Nanobody variants against a plasmid stabilization protein

The target is a plasmid stabilization protein from unclassified Acidobacteriota, or possibly one domain of it.

Target sequence: MTFRVELAKGAEADLEELYLWVVERAPRQGAAWFNGLEQAILSLDRHPERCPLAPESVDPERPVRVLHYGRARHVYRILFSIDNAEPVVYVLHVRRGAREALGSPTFRAGRSSET

The site is mostly helical and mixes acidic residues (Glu12, Glu16, Glu38), polar ones (Asn35, Gln39) and nonpolar or aromatic ones such as Tyr19, Phe34 and Leu42. A strand contributes Leu7.

Starting nanobody: EVQLVESGGGLVQPGGSLRLSCAASGFSISHYSMSWVRQAPGKGLEWIGRISSSGDTKYNPSLKSLVTISRDNSKNTLYLQMNSLRAEDTATYYCARPLLGSDGDDDDGIKGLIYWGQGTTVTVSS

Predicted starting complex, target first:
């Protein structure tokens, strides 16, 4: 079964902010890395249930799953929900994941509300 | 790697027609809003139009009677059909892609286009 992949407005904003941040630091390599992120998001069109439930998944009637992208200290969490009836995957957010060493996500976010 | 390669440009007589192609690789065009933009010699960029991921088209109002944007998802190729060409249509023509989720509907249609082809040159001259 193939799912449509749609982005909520929050996810669109997250991607735009992340793109600008990444290409400022490494224009060519950052753009290539970011295209990989977008292809990872689009891969949710098949077997999106392969991804585990996210800690943010508090309503059992509306499960939220997480796909990880990146490596080492730069892992990003793609949060999404599945509607099997449409069928559609609805991408909700793209958030920086925890660093292997320490709580680096909070210093980047500046907004500790991600708790 | 994202690549966009335009082709089909050349010399055409006034009143003629031309179809440009844009071969895409590194992504599927079916998932993105794809745009055509042109730049006449010595001028700025002019947005021509776009085809959304759902297949809906939107055109620059000053050009909409002259152009048609289409795509073939199975060939991963975007097309621009141009008719009734005039000397002022002489330009380099580019295809371009935005971020995932962008509709390409901003005011001038060019903001947010992040991957560009090399362009193909169309010359309208007798």
């Amino acid at each position: 079964m193939t799912f449509r992949v749609e982005l909520a407005k929050g996810a669109e904003a997250d991607l735009e902010e992340l793109y600008l941040w990444v290409v400022e630091r490494a224009p060519r390599q950052g753009a290539a890395w970011f295209n990989g992120l977008e292809q990872a998001i689009l891969s949710l069109d098949r077997h999106p249930e392969r991804c585990p439930l996210a800690p943010e998944s508090v309503d059992p009637e509306r499960p939220v799953r997480v796909l990880h992208y990146g490596r080492a200290r730069h892992v990003y969490r793609i949060l999404f929900s599945i509607d099997n009836a449409e069928p559609v995957v609805y991408v909700l957010h793209v958030r920086r994941g925890a660093r292997e060493a320490l709580g680096s996500p909070t210093f980047r976010a500046g907004r500790s509300s991600e708790t | 790697e994202v690549q966009l390669v335009e082709s089909g440009g050349g010399l055409v007589q006034p009143g003629g027609s031309l179809r440009l192609s844009c071969a895409a690789s590194g992504f599927s065009i079916s998932h993105y809003s794809m745009s055509w933009v042109r730049q006449a010699p010595g001028k700025g960029l002019e947005w021509i139009g776009r085809i959304s991921s759902s297949g809906d088209t939107k055109y620059n109002p000053s050009l909409k009677s002259l152009v048609t944007i289409s795509r073939d998802n199975s060939k991963n190729t975007l097309y621009l059909q141009m008719n009734s060409l005039r000397a002022e249509d002489t330009a380099t023509y580019y295809c371009a892609r935005p971020l995932l989720g962008s509709d390409g509907d901003d005011d001038d249609g060019i903001k947010g286009l992040i991957y560009w082809g090399q362009g193909t040159t169309v010359t309208v001259s007798s």

Numbering is sequential along each chain, without an antibody scheme, and all edits are to the binder. Every structure and every verdict on binding comes from computation, not measurement.

Round 1. What does L99I do in CDR3?

Prediction: Binding is expected to stay about the same, and the starting design remains the running best. Like leucine, isoleucine lies against the target's Glu16, Tyr19 and Phe34. It also reaches Leu15, with no evident benefit.

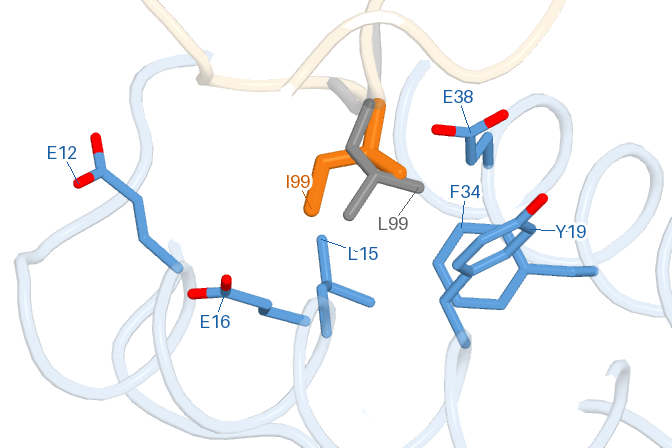
L99I is shown with the old side chain gray, the new one orange and target residues, including Leu15, Tyr19 and Phe34, blue. Dashes in these pictures mark polar contacts in a single prediction; a bond that most other predictions lack is treated as absent in the text.

Round 2. How does I114V, also in CDR3, fare?

Prediction: The modelled interface improves greatly, and Val114 is carried forward. Both side chains rest on the target's Tyr19, while binder Tyr115 gains packing against target Ala31. Valine may let its neighbor settle, but the contacts do not fully explain so large a gain.

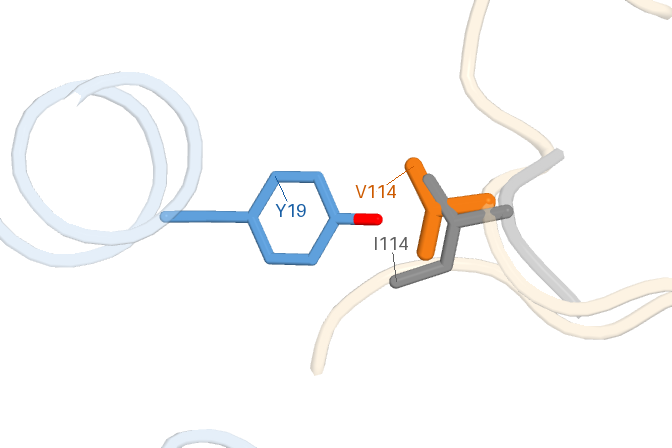
I114V is shown beside target Tyr19.

Round 3. What follows from Y115E at the end of CDR3?

Prediction: This is predicted to weaken binding sharply and is dropped. Tyrosine packs against the target's Ala31 and hydrogen-bonds to its backbone, whereas glutamate only grazes it. Losing the ring and its hydroxyl probably removes an anchor.

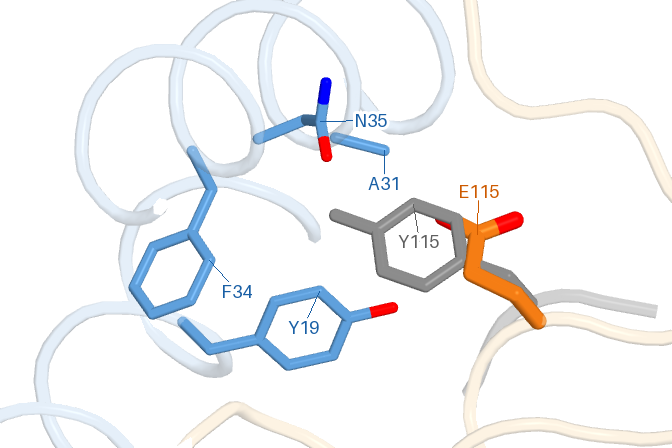
Y115E is shown with target Tyr19, Ala31, Phe34 and Asn35.

Round 4. What is the effect of G26S in CDR1?

Prediction: The edit is computed to be roughly neutral, so glycine stays. Position 26 hydrogen-bonds to the target's Asn35 through its backbone, which serine can do too. Binder Tyr115 picks up a contact with target Tyr19, to no clear advantage.

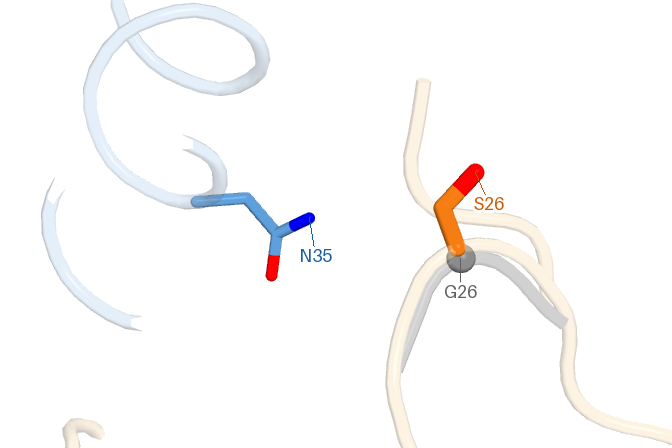
G26S is shown beside target Asn35.

Round 5. How do L99F, L100G and Y115F behave together in CDR3?

Prediction: The variant is expected to be a much weaker binder and is set aside. It cannot be placed reliably on the target, so its contacts are unknown. Glycine removes the side chain that met the target's Leu7, Glu38, Ile41 and Leu42, Phe115 lacks tyrosine's hydroxyl, and Phe99 adds bulk. Any of these could contribute.

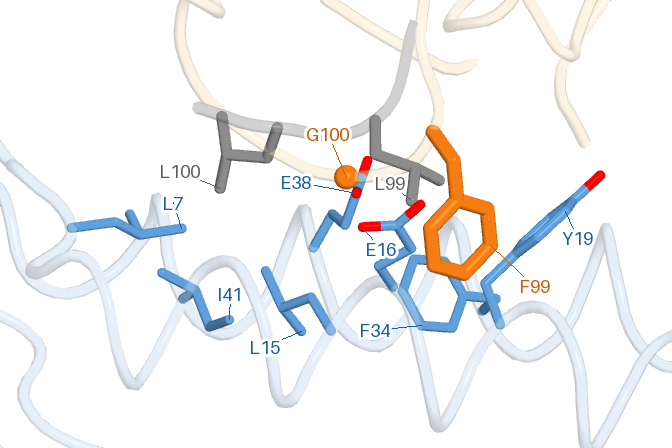
L99F and L100G are overlaid on the earlier design's pose, near target Leu7, Tyr19, Phe34 and Ile41.

Round 6. What about Y32L in CDR1, with L99N and Y115N?

Prediction: The combination is computed to be strongly unfavorable and is not kept. In the running best, Tyr32 engages the target's Glu38, Gln39 and Leu42, Leu99 covers an aromatic patch, and Tyr115 holds target Ala31. The smaller replacements plausibly lose packing, but no dependable binding pose emerges, and no single edit can be blamed.

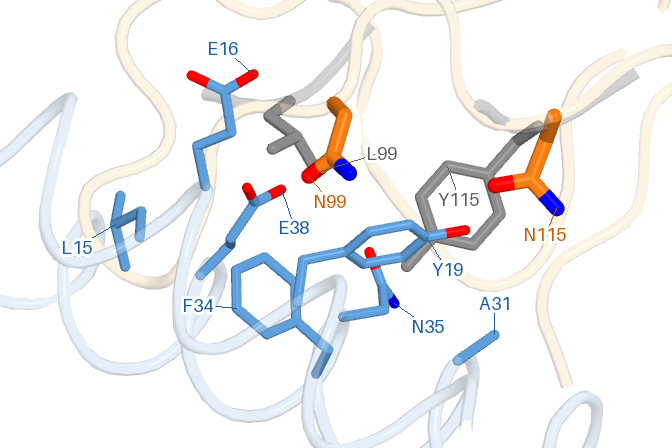
L99N and Y115N are overlaid on the earlier design's pose, near target Tyr19, Ala31 and Phe34.

Round 7. What comes of L100Y, G101Y and Y115E in CDR3?

Prediction: The modelled interface deteriorates badly, and the running best stands. The variant's placement is uncertain. Rings replace the well-packed Leu100 and a glycine that only brushes the target's Leu7 and Glu12. Since Y115E is already very unfavorable alone, the two tyrosines cannot be judged here.

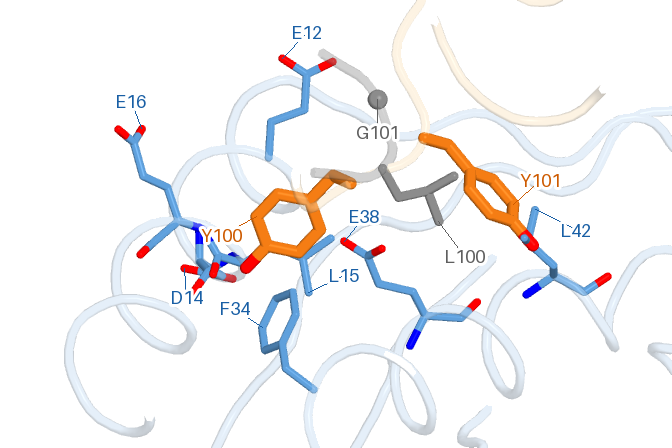
L100Y and G101Y are overlaid on the earlier design's pose, near target Glu12, Leu15, Glu38 and Leu42.

Round 8. How does Y32F fare alongside the CDR3 edits S102R and D103Y?

Prediction: The set is predicted to strengthen binding, and all three are carried forward. Where Ser102 has no lasting contact, Arg102 forms salt bridges with the target's Glu12 and Glu16. Phe32 gives up hydrogen bonds to target Glu38 and Gln39 but still packs against Glu38 and Leu42. Position 103 makes no stable contact either way, and binder Tyr115 gains packing on target Tyr19. Charge pairing is a plausible cause, though no variant isolates it.

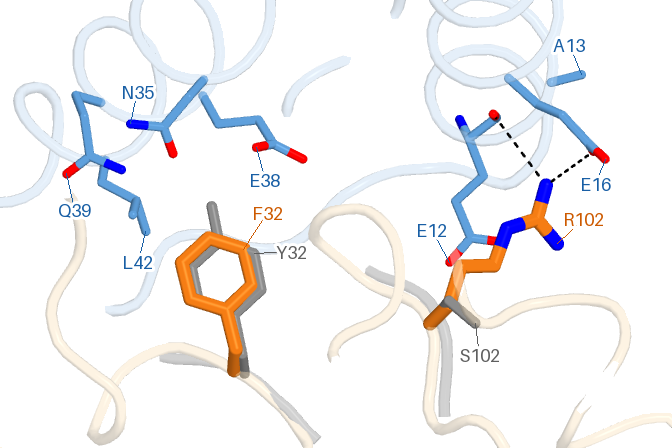
Y32F and S102R are shown with target Glu12, Glu16, Glu38, Gln39 and Leu42.

Round 9. What does L99Y do?

Prediction: A far weaker binder is expected, so leucine stays. Tyrosine keeps the packing on the target's Glu16, Tyr19 and Phe34 and adds a hydrogen bond to Glu16. However, binder Arg102 loses its salt bridge to that glutamate, and Tyr115 loses its packing on target Tyr19 and Ala31. The larger ring seems to disturb the surrounding contacts.

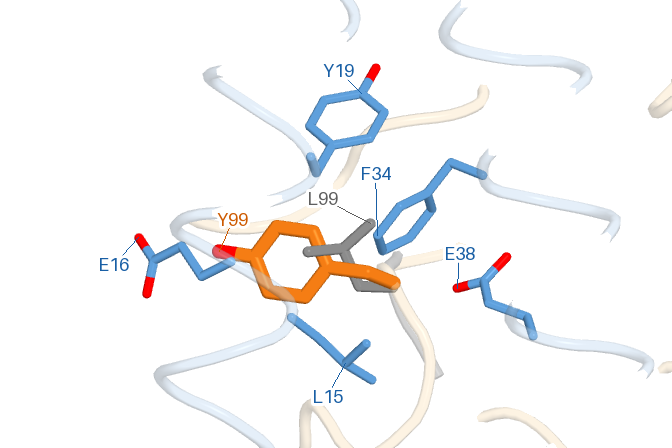
L99Y is shown with target Glu16, Tyr19 and Phe34.

Round 10. What happens with R97L at the base of CDR3?

Prediction: It is computed to be highly unfavorable and is discarded. Arginine hydrogen-bonds to the target's Asn35 and forms a salt bridge with Glu38. Leucine can do neither, which probably explains why the variant finds no convincing position on the target.

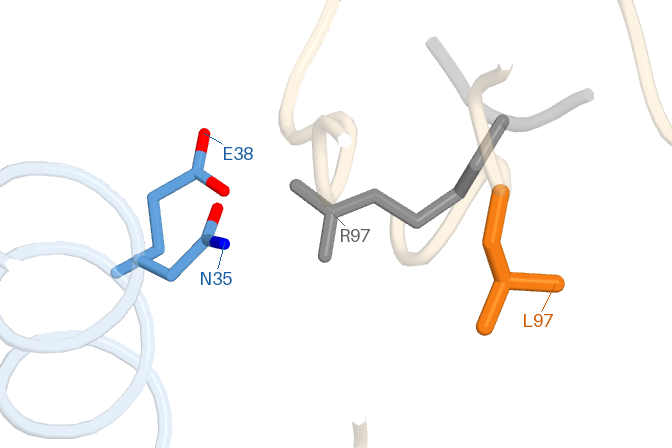
R97L is shown with target Asn35 and Glu38.

Round 11. How does Y115H compare with the running best?

Prediction: Histidine is predicted to weaken binding greatly, and tyrosine is retained. The new complex is too uncertain to read contacts from. A shorter ring may be unable to pack against the target's Tyr19 and Ala31 while also reaching the Ala31 backbone.

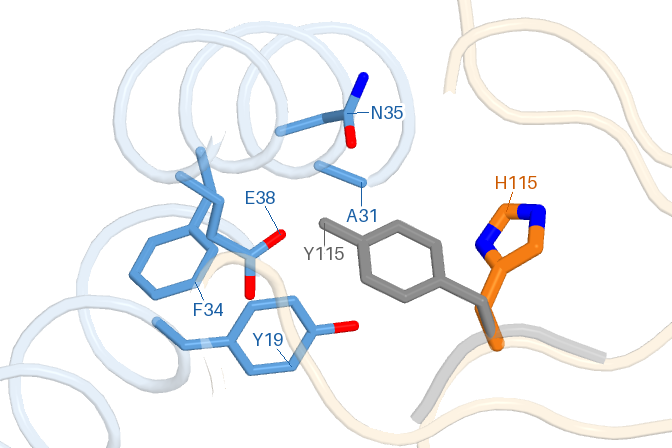
Y115H is overlaid on the earlier design's pose, near target Tyr19, Ala31 and Phe34.

Round 12. What is the effect of V114Y?

Prediction: The modelled interface improves, and Tyr114 joins the running best. Valine touches only the target's Tyr19. Tyrosine spreads across Glu16, Tyr19 and Leu20, hydrogen-bonds to Glu16, and bonds to Tyr19 through its own backbone. A ring with a polar tip appears to suit this partly nonpolar, partly acidic surface.

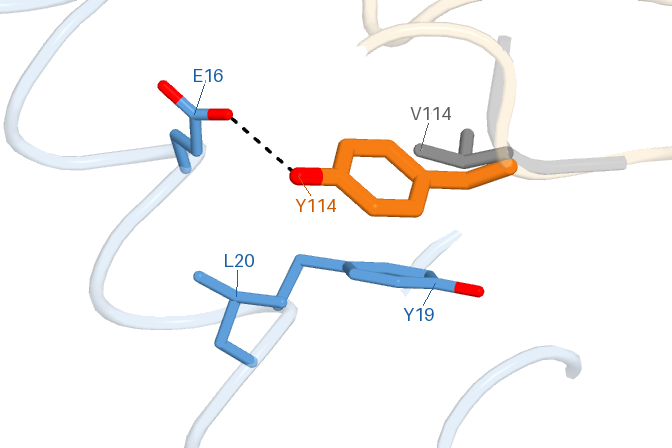
V114Y is shown with target Glu16, Tyr19 and Leu20.

Round 13. What follows from R102H?

Prediction: Computed binding is essentially unchanged, and arginine stays. In the running best it now packs against the target's Glu12, hydrogen-bonds to that residue's backbone and forms a salt bridge with Glu16. Histidine keeps the Glu12 contacts and trades the bridge for packing, while binder Tyr114 loses its backbone bond to target Tyr19. A full positive charge therefore seems dispensable here.

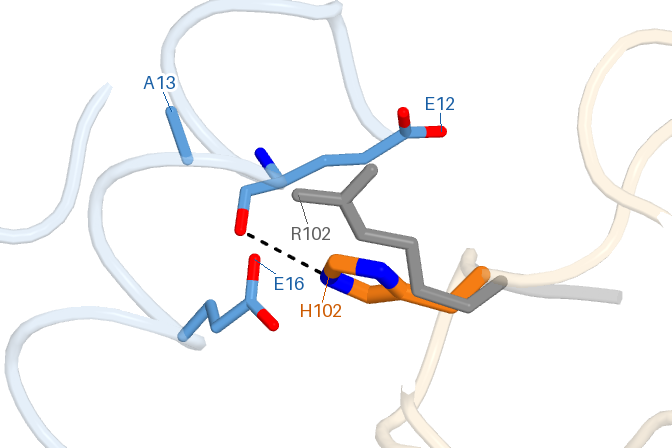
R102H is shown with target Glu12, Ala13 and Glu16.

Round 14. How does Y114I fare?

Prediction: The modelled interface deteriorates markedly, so tyrosine remains. Isoleucine keeps only the packing on the target's Tyr19, giving up Glu16, Leu20 and the hydrogen bonds. Binder Arg97 also loses its bond to target Asn35. Isoleucine trails both the smaller valine and the larger tyrosine, which suggests that shape matters more than size alone.

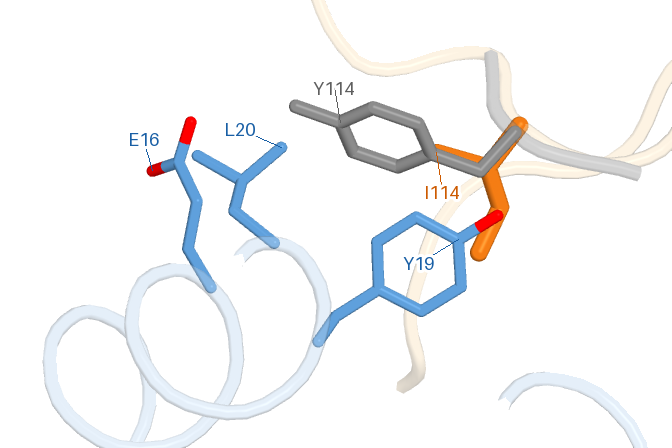
Y114I is shown with target Glu16, Tyr19 and Leu20.

Round 15. What does Y115H do with Tyr114 beside it?

Prediction: Again the variant is expected to be a much weaker binder, and it is dropped. No trustworthy pose is found. The neighboring tyrosine apparently cannot make up for Tyr115's hold on the target's Tyr19 and Ala31.

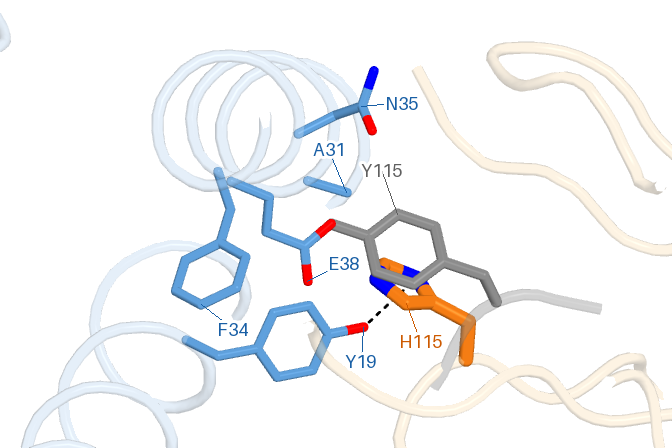
Y115H is shown with target Tyr19, Ala31 and Phe34.

Round 16. What comes of L100N?

Prediction: This edit is predicted to weaken binding severely and is not adopted. Leucine nestles among the target's Leu7, Glu38, Ile41 and Leu42, with its backbone bonded to Glu38. The variant's pose is unresolved, but asparagine, though similar in size, is probably too polar for this largely hydrophobic patch.

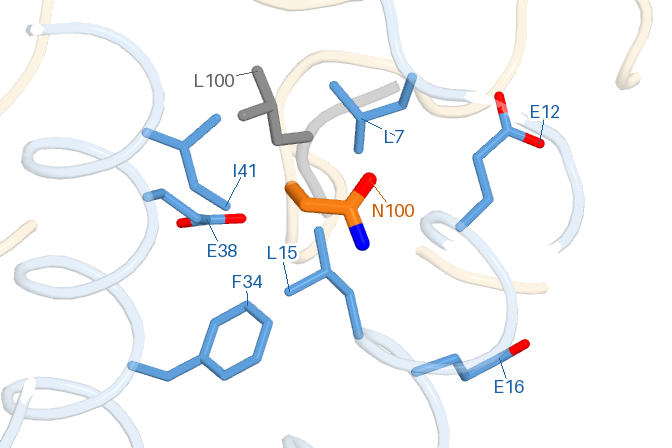
L100N is overlaid on the earlier design's pose, near target Leu7, Glu38 and Ile41.

Round 17. What happens when F27G in CDR1 accompanies L99T and Y115T?

Prediction: Together they are computed to be very unfavorable, leaving the running best in place. Phe27 only skims the target's Asn35 and Gln39, while Leu99 and Tyr115 both pack on target Tyr19. Short threonines may fail to reach it, but there is no reliable pose, and the edits' effects cannot be separated.

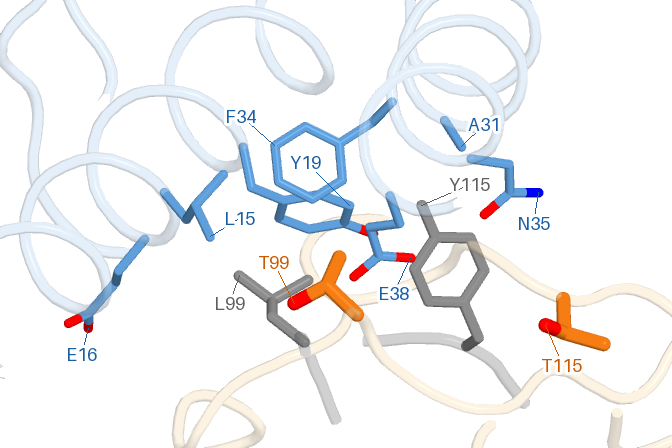
L99T and Y115T are shown with target Glu16, Tyr19, Ala31 and Phe34.

The best design overall comes from round 12. It differs from the start by Y32F, S102R, D103Y and I114Y, has a confidently modelled interface, and is predicted to bind far more strongly.

Final sequence: EVQLVESGGGLVQPGGSLRLSCAASGFSISHFSMSWVRQAPGKGLEWIGRISSSGDTKYNPSLKSLVTISRDNSKNTLYLQMNSLRAEDTATYYCARPLLGRYGDDDDGIKGLYYWGQGTTVTVSS

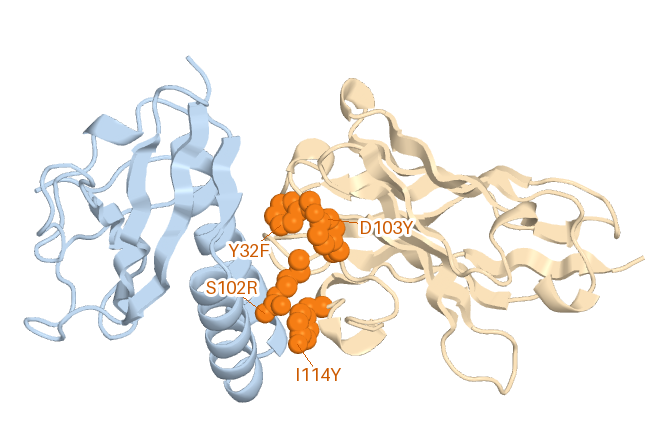
The whole final complex is shown with the target pale blue, the binder pale orange and side chains that differ from the start as orange spheres.

The predictions favor an interface carried mainly by CDR3. Arg97 pairs with target Glu38 and Asn35, leucine or isoleucine at 99 covers target Tyr19 and Phe34, and Leu100 fills the hydrophobic patch around target Ile41. Arginine or histidine at 102 meets target Glu12 and Glu16, while tyrosines at 114 and 115 combine packing with hydrogen bonds. In CDR1, an aromatic ring at 32 rests on target Glu38 and Leu42, and the backbone at 26 bonds to target Asn35.

They disfavor a nonpolar replacement such as leucine at 97, a bulky tyrosine at 99, a polar asparagine at 100, isoleucine at 114, and glutamate or histidine at 115. Every variant that gives up Tyr115 is predicted to bind far more weakly.